The target is 5'-methylthioadenosine nucleosidase from Pseudomonadota.

Target sequence: MTKFRQADTLIVVALEAELSNDLLPDWRIVYSGVGKVNATMTLCDAIIKFKPRTVVNYGTAGSLREELAGLYEITQLFQRDMDARALDFQLGQTPFEQGIALDLGRAGLSCGTGDQFVTNPPNLKTDLVDMEAYALAKVCKHKKLDFYCYKFVSDNADGKAKIDWNERMAEGAKLFCNQLLSSTH

Starting minibinder sequence: SGEEKAKFIKEQMQKLQKLYEEGKIDQDLYQFLLLVIIRGGLSMTKSGYRSLLDGAEDLKEASADIDDEELDDLYEDLIDYFKEQAENN

Predicted starting complex, target first:
Amino acid sequence: MTKFRQADTLIVVALEAELSNDLLPDWRIVYSGVGKVNATMTLCDAIIKFKPRTVVNYGTAGSLREELAGLYEITQLFQRDMDARALDFQLGQTPFEQGIALDLGRAGLSCGTGDQFVTNPPNLKTDLVDMEAYALAKVCKHKKLDFYCYKFVSDNADGKAKIDWNERMAEGAKLFCNQLLSSTH
Amino acid sequence: SGEEKAKFIKEQMQKLQKLYEEGKIDQDLYQFLLLVIIRGGLSMTKSGYRSLLDGAEDLKEASADIDDEELDDLYEDLIDYFKEQAENN
């Protein structure tokens, strides 16, 4: 049995360059654009249109750890650009909400989502950084939908044979497709 | 510095947007360059910047048929920046 059912799964990607619709022509893919606002608006509209039970985010991410390369599931999501500490909230805490993380309850890595670029080492430490995932996870929590997030880290850490950028992006998309189509167990 | 990185990324985004709005690059090249610039704004590691350097060089080679000074300037700026960052981290 495959982990994700095509009939009730919605795939959300920021940019078509990250995952071409042609790779999964029978799947529902929406392209949100960059950032939390675009991700939220696109997902909310798509939920009304497609009424999914499961939302799967795929995209590329920045790594805060030198050794990471390849496809990773994100299961702990933080809002890295929410900083109300001057009002005695925690870094990453939306004021008057409890906690700083959305925990999906599975083994995986952490990701800090924000609309700001990473210009200095962030004080809120996560494995990866992106610009969409926390927003998507929060919508799904609110709407009581199952949420999964996979991020590809594109690194040339060992300096061996050079692989062009298109092949590297295609590798990430292929790894995601394999994960999407994989059997449970 | 972080302020210098933010200014650099903003400038490259503006150059890219202008090239696209003026019809000098198609949507496919626009999206690949946008991804490179955004990932540049998210990168903090040597291998991340080295991967982006490779990406910018590959895109430059793939688009060599486009004869545009502003596109050439965009590639030069991206390549120089990523190379410096990969060497300094």
């Amino acid at each position: 049995m495959t982990k994700f059912r095509q009939a009730d799964t919605l795939i959300v990607v920021a940019l078509e360059a990250e995952l071409s619709n042609d790779l999964l022509p029978d799947w529902r893919i929406v392209y949100s654009g960059v950032g939390k606002v675009n991700a939220t608006m696109t997902l909310c509209d798509a939920i009304i249109k497609f009424k999914p039970r499961t939302v799967v985010n795929y995209g590329t991410a920045g790594s805060l750890r030198e050794e990471l390369a390849g496809l990773y599931e994100i299961t702990q999501l933080f809002q890295r650009d929410m900083d109300a500490r001057a009002l005695d909230f925690q870094l990453g805490q939306t004021p008057f909400e409890q906690g700083i993380a959305l925990d999906l309850g599975r083994a995986g890595l952490s990701c800090g989502t924000g609309d700001q670029f990473v210009t200095n080492p962030p004080n809120l430490k996560t494995d990866l950084v992106d610009m969409e995932a926390y927003a998507l996870a929060k919508v799904c929590k609110h709407k009581k939908l199952d949420f999964y997030c996979y991020k590809f880290v594109s690194d040339n850490a060992d300096g061996k044979a050079k692989i062009d950028w298109n092949e590297r992006m295609a590798e990430g998309a292929k790894l995601f497709c394999n994960q999407l189509l994989s059997s449970t167990h | 510095s972080g302020e210098e990185k933010a200014k650099f990324i903003k400038e490259q985004m503006q150059k890219l947007q202008k090239l696209y709005e003026e019809g000098k690059i198609d949507q496919d090249l626009y999206q690949f360059l946008l991804l490179v610039i955004i990932r540049g704004g998210l990168s903090m590691t040597k291998s991340g910047y080295r991967s982006l350097l490779d990406g910018a060089e590959d895109l430059k080679e793939a688009s060599a048929d486009i004869d545009d000074e502003e596109l050439d300037d965009l590639y030069e700026d991206l390549i120089d920046y990523f190379k410096e960052q990969a060497e300094n981290n």

All structures and effects described here were computed by a structure prediction model, not measured, and real binding may differ.

The first variant carried two replacements in the binder: I to P at position 38 and S to A at position 47. I38 had packed against target V34, while S47 had hydrogen bonded to target E66 and rested against D155 and A157. The predicted loss was large, and the model could no longer place the binder reliably. Proline probably disturbed the second helix, and alanine lacks serine's hydrogen-bonding hydroxyl, so either could have been responsible.

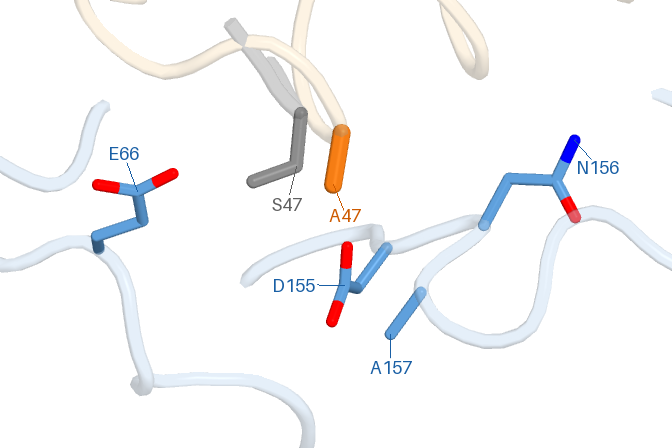
S to A at binder position 47, with the old side chain in gray, the new one in orange and target E66, D155, N156 and A157 in blue. Dashes in these pictures mark polar contacts in a single prediction; the text follows the consensus of the predictions, so the two can differ.

D to S at position 58 replaced an aspartate that formed a salt bridge with target K162 but also lay against the like-charged D164. This variant outperformed the starting design in silico and became the parent sequence. Serine kept the contact with D164 and a hydrogen bond to the backbone of target W165, while binder F32 gained contacts with W165 and M169. Relief of charge repulsion probably outweighed the lost salt bridge.

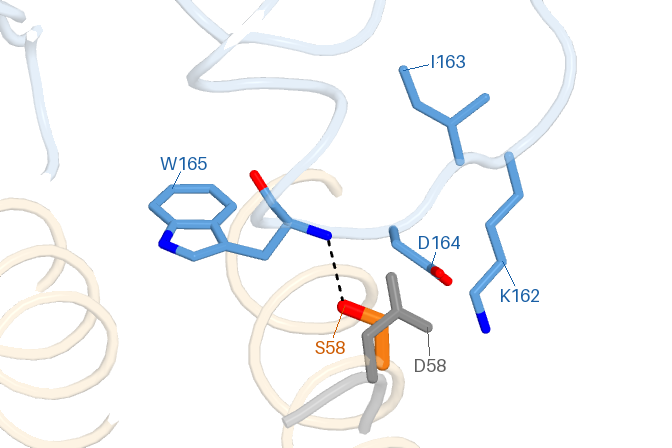
D to S at binder position 58, near target K162, D164 and W165.

Next, A to L at position 6 was paired with E to R at position 57. A6 had only grazed target T119, and E57 had formed a salt bridge with K162. The modelled interaction got weaker. Leucine packed against target F117 and T119, but arginine found no lasting partner, and binder Q31 and L35 lost contact with target L15. Placing a positive charge near K162 may have cost more than the new packing returned.

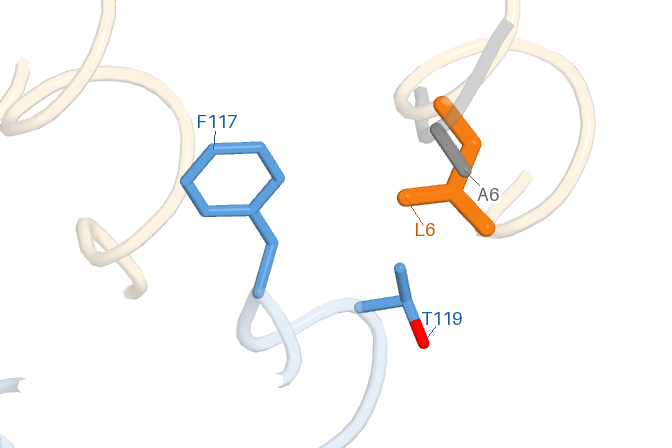
A to L at binder position 6, near target F117 and T119.

G to F at position 41 altered a residue whose backbone hydrogen bonded to that of target V118. The variant was expected to be a much weaker binder than the parent sequence. Phenylalanine made little contact with V118, and the hydrogen bond disappeared. The two backbones probably needed the close approach that glycine allows.

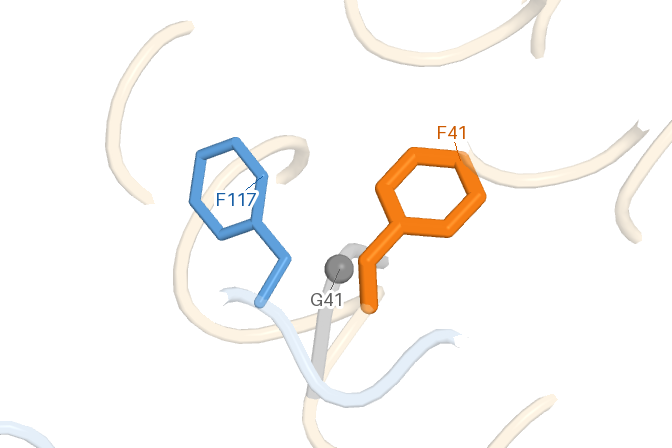
G to F at binder position 41, near target F117.

Another variant combined K to N at position 46 with G to K at position 48. The backbone of K46 had hydrogen bonded to target E66, and G48 had just brushed D155. Together they were expected to hurt considerably. The new lysine formed a salt bridge with D155 and hydrogen bonds to the backbones of target E66 and L68. However, N46 lost the bond to E66, and binder M44 and T45 came away from target L64. Accommodating a long side chain may have displaced the binder's loop.

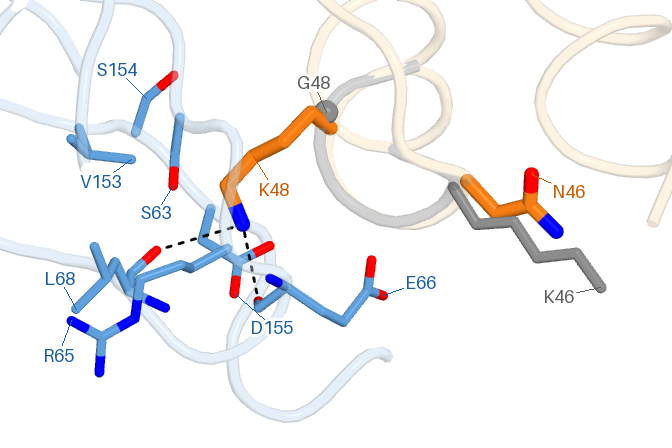
K to N at binder position 46 and G to K at position 48, near target E66, L68, V153 and D155.

Q to E at position 31 was tried alongside S to D at position 58, a reversion. Q31 had packed against target L15 and A17 and bonded to the backbones of E16 and A17, while S58 had contacted D164 and W165. The pair underperformed in silico. E31 kept the hydrogen bonds but lost the packing, and D58 regained its salt bridge with K162. Both put negative charge beside acidic target residues, a plausible cause of the decline.

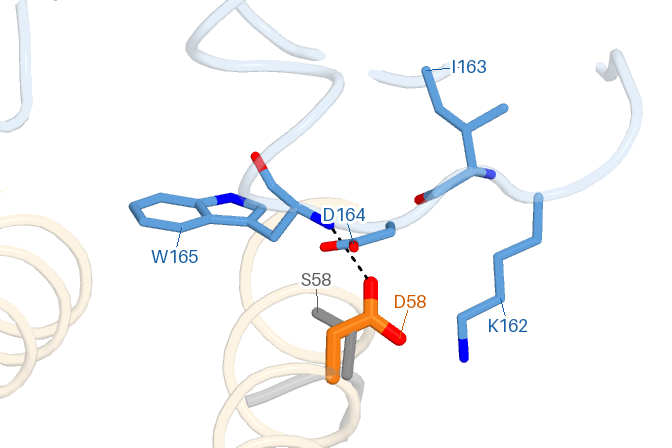
S to D at binder position 58, near target K162, D164 and W165.

A to F at position 6 came with K to E at position 46. The alanine had lain at the fringe of target T119, and the lysine had bonded to E66 through its backbone. The prediction was essentially unchanged, and the parent sequence was kept. F6 packed against target F117, and E46 preserved the backbone bond. That bond apparently mattered more than the charge at position 46, although opposing effects could have cancelled.

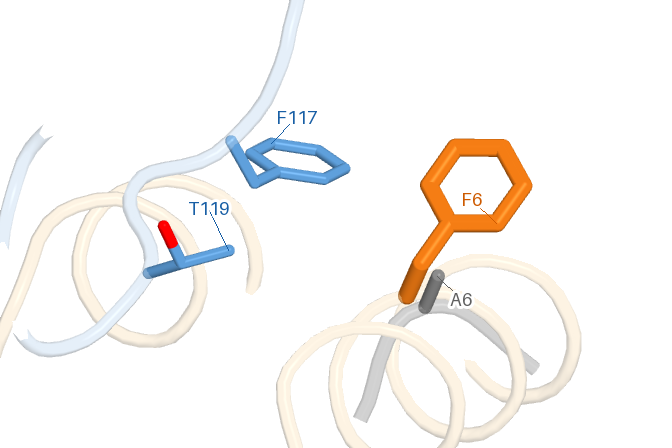
A to F at binder position 6, near target F117 and T119.

K to Q at position 10 changed a first-helix residue with no lasting contact to the target. The result was a predicted gain, and this variant became the parent sequence. Glutamine made no stable contact either, so the interface offered no explanation.

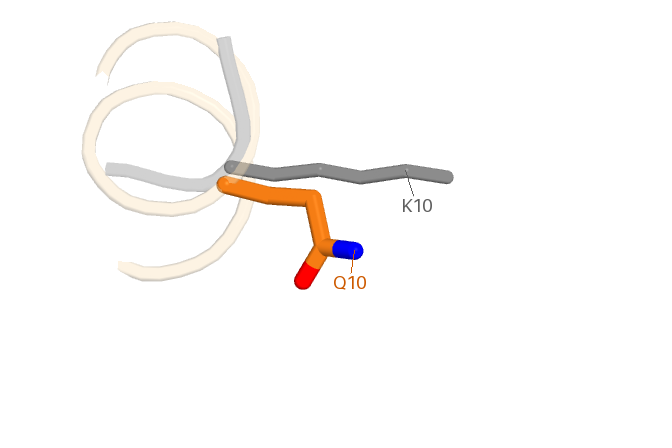
K to Q at binder position 10, with no target residue close enough to be drawn.

L to I at position 42 and L to A at position 59 were made together. L42 had packed against target V129 and M131, and L59 against W165. The modelled interaction became far weaker. I42 touched V118 and V129 but no longer M131, A59 fell out of contact, and binder F32 lost its hold on target A17, W165 and M169. Two hydrophobic patches seem to have loosened at once.

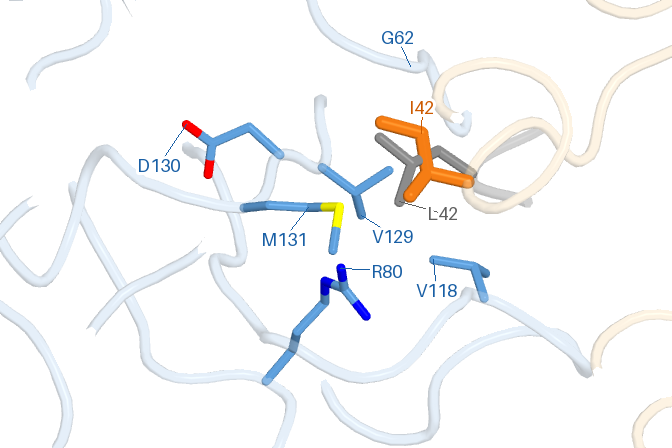
L to I at binder position 42, near target V118, V129 and M131.

V to P at position 36 replaced a second-helix residue that packed against target W165. A large loss was predicted. Proline still touched W165, so the likely problem lay within the binder: proline cannot donate the backbone hydrogen bond that a helix needs.

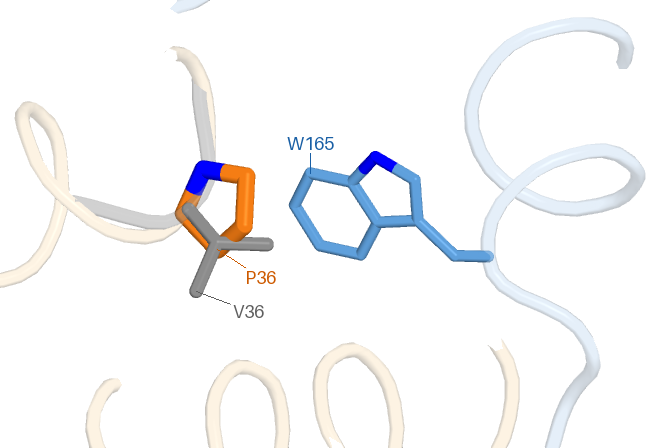
V to P at binder position 36, beside target W165.

The next replacements were T to E at position 45 and S to A at position 47. T45 had rested against target E66, and S47 had hydrogen bonded to its side chain and backbone. This variant underperformed badly in silico. E45 brought a like charge up to E66, while A47 and the neighbouring K46 both lost their bonds to it. Repulsion and the missing hydroxyl probably combined to undo this polar anchor.

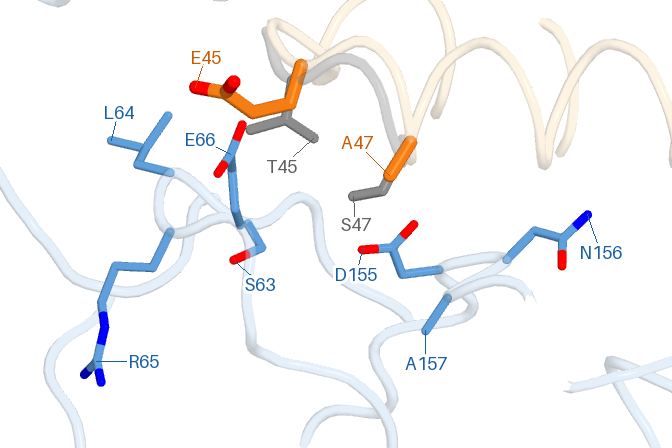
T to E at binder position 45 and S to A at position 47, near target E66, D155 and N156.

D to A at position 54 was combined with G to M at position 55. D54 had lain against target K162, and G55 had scarcely reached W165. The variant was expected to be a weaker binder. A54 touched target I163 instead, methionine made only glancing contacts, and binder F32 lost its interactions with W165 and N166. Added bulk may have nudged that target helix, though removing an acid near K162 could also have contributed.

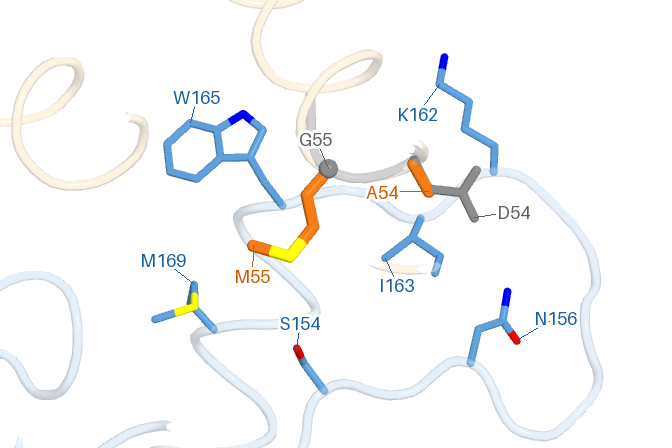
D to A at binder position 54 and G to M at position 55, near target K162, I163, W165 and M169.

L to F at position 42 changed only the leucine that packed against target V129 and M131. It was expected to hurt severely. The ring kept both partners and also reached F117, V118 and D130, so broader contact did not mean a better fit. Taken with the isoleucine variant, this suggested a pocket suited to leucine's size and shape.

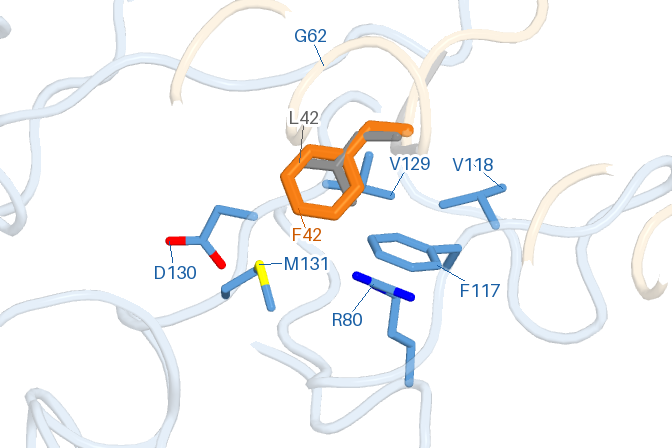
L to F at binder position 42, near target F117, V118, V129, D130 and M131.

G to I at position 55 accompanied L to Q at position 59. The glycine had been marginally in contact with target W165, and the leucine had packed against it. The modelled interaction weakened sharply. I55 now packed against W165, but Q59 did not, and binder F32 again lost contacts. As in earlier variants, enlarging position 55 or giving up L59 may have unsettled the packing around the tryptophan, though neither was tested alone.

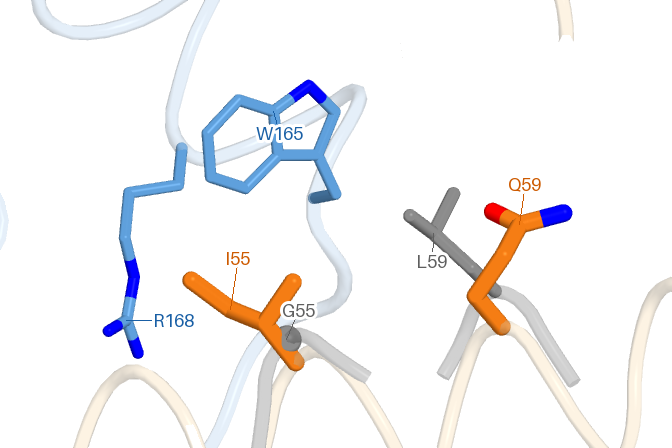
G to I at binder position 55 and L to Q at position 59, near target W165 and R168.

A to E at position 6 was paired with N to Q at position 89. A6 had skimmed target F117, and the C-terminal N89 had no stable partner. The variant outperformed the parent sequence in silico, and both replacements were kept. E6 remained peripheral, while Q89 hydrogen bonded to target N120. Glutamine's extra reach may have helped, but the two effects were not separated.

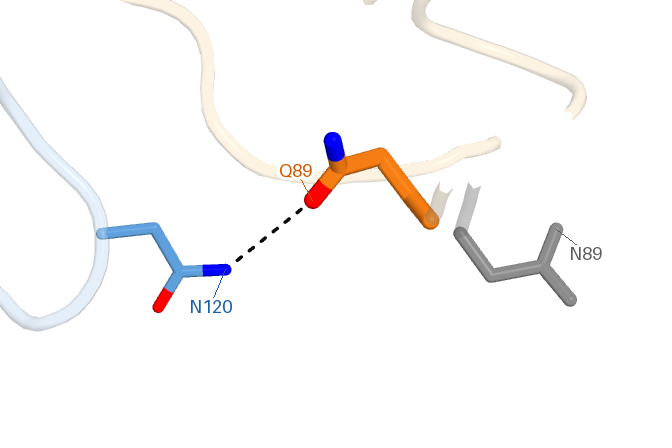
N to Q at binder position 89, beside target N120.

That variant was the best overall. It carried E6, Q10, S58 and Q89, had a confidently modelled interface, and was expected to be a much stronger binder than the starting design.

Final sequence: SGEEKEKFIQEQMQKLQKLYEEGKIDQDLYQFLLLVIIRGGLSMTKSGYRSLLDGAESLKEASADIDDEELDDLYEDLIDYFKEQAENQ

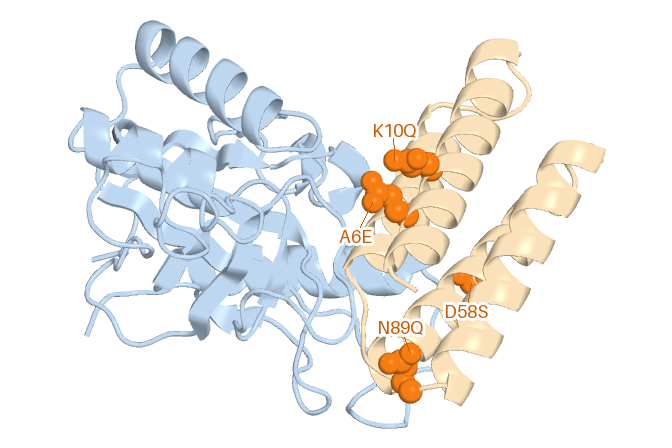
The final complex, with the target in pale blue, the binder in pale orange and the side chains that differ from the start as orange spheres.

Overall, the predictions favored an unbroken second helix with hydrophobic side chains: binder L34, L35 and I38 against target L15 and V34, and F32 and V36, joined by L59 from the third helix, around target W165. Glycine suited binder position 41, where the backbone met target V118, and leucine suited position 42, against target V129 and M131. At the polar edge, binder Q31 bonded to the backbone of target E16 and A17, R39 paired with target D155, and the K46 backbone and S47 held target E66. A small, neutral, polar residue was preferred to aspartate at position 58, beside target D164.

The predictions argued against proline in the second helix and aromatic bulk at binder positions 41 and 42. Less certainly, because these replacements came in pairs, they also disfavored acids at positions 31 and 45, arginine at 57, larger residues at 48 and 55, and the loss of S47 or L59.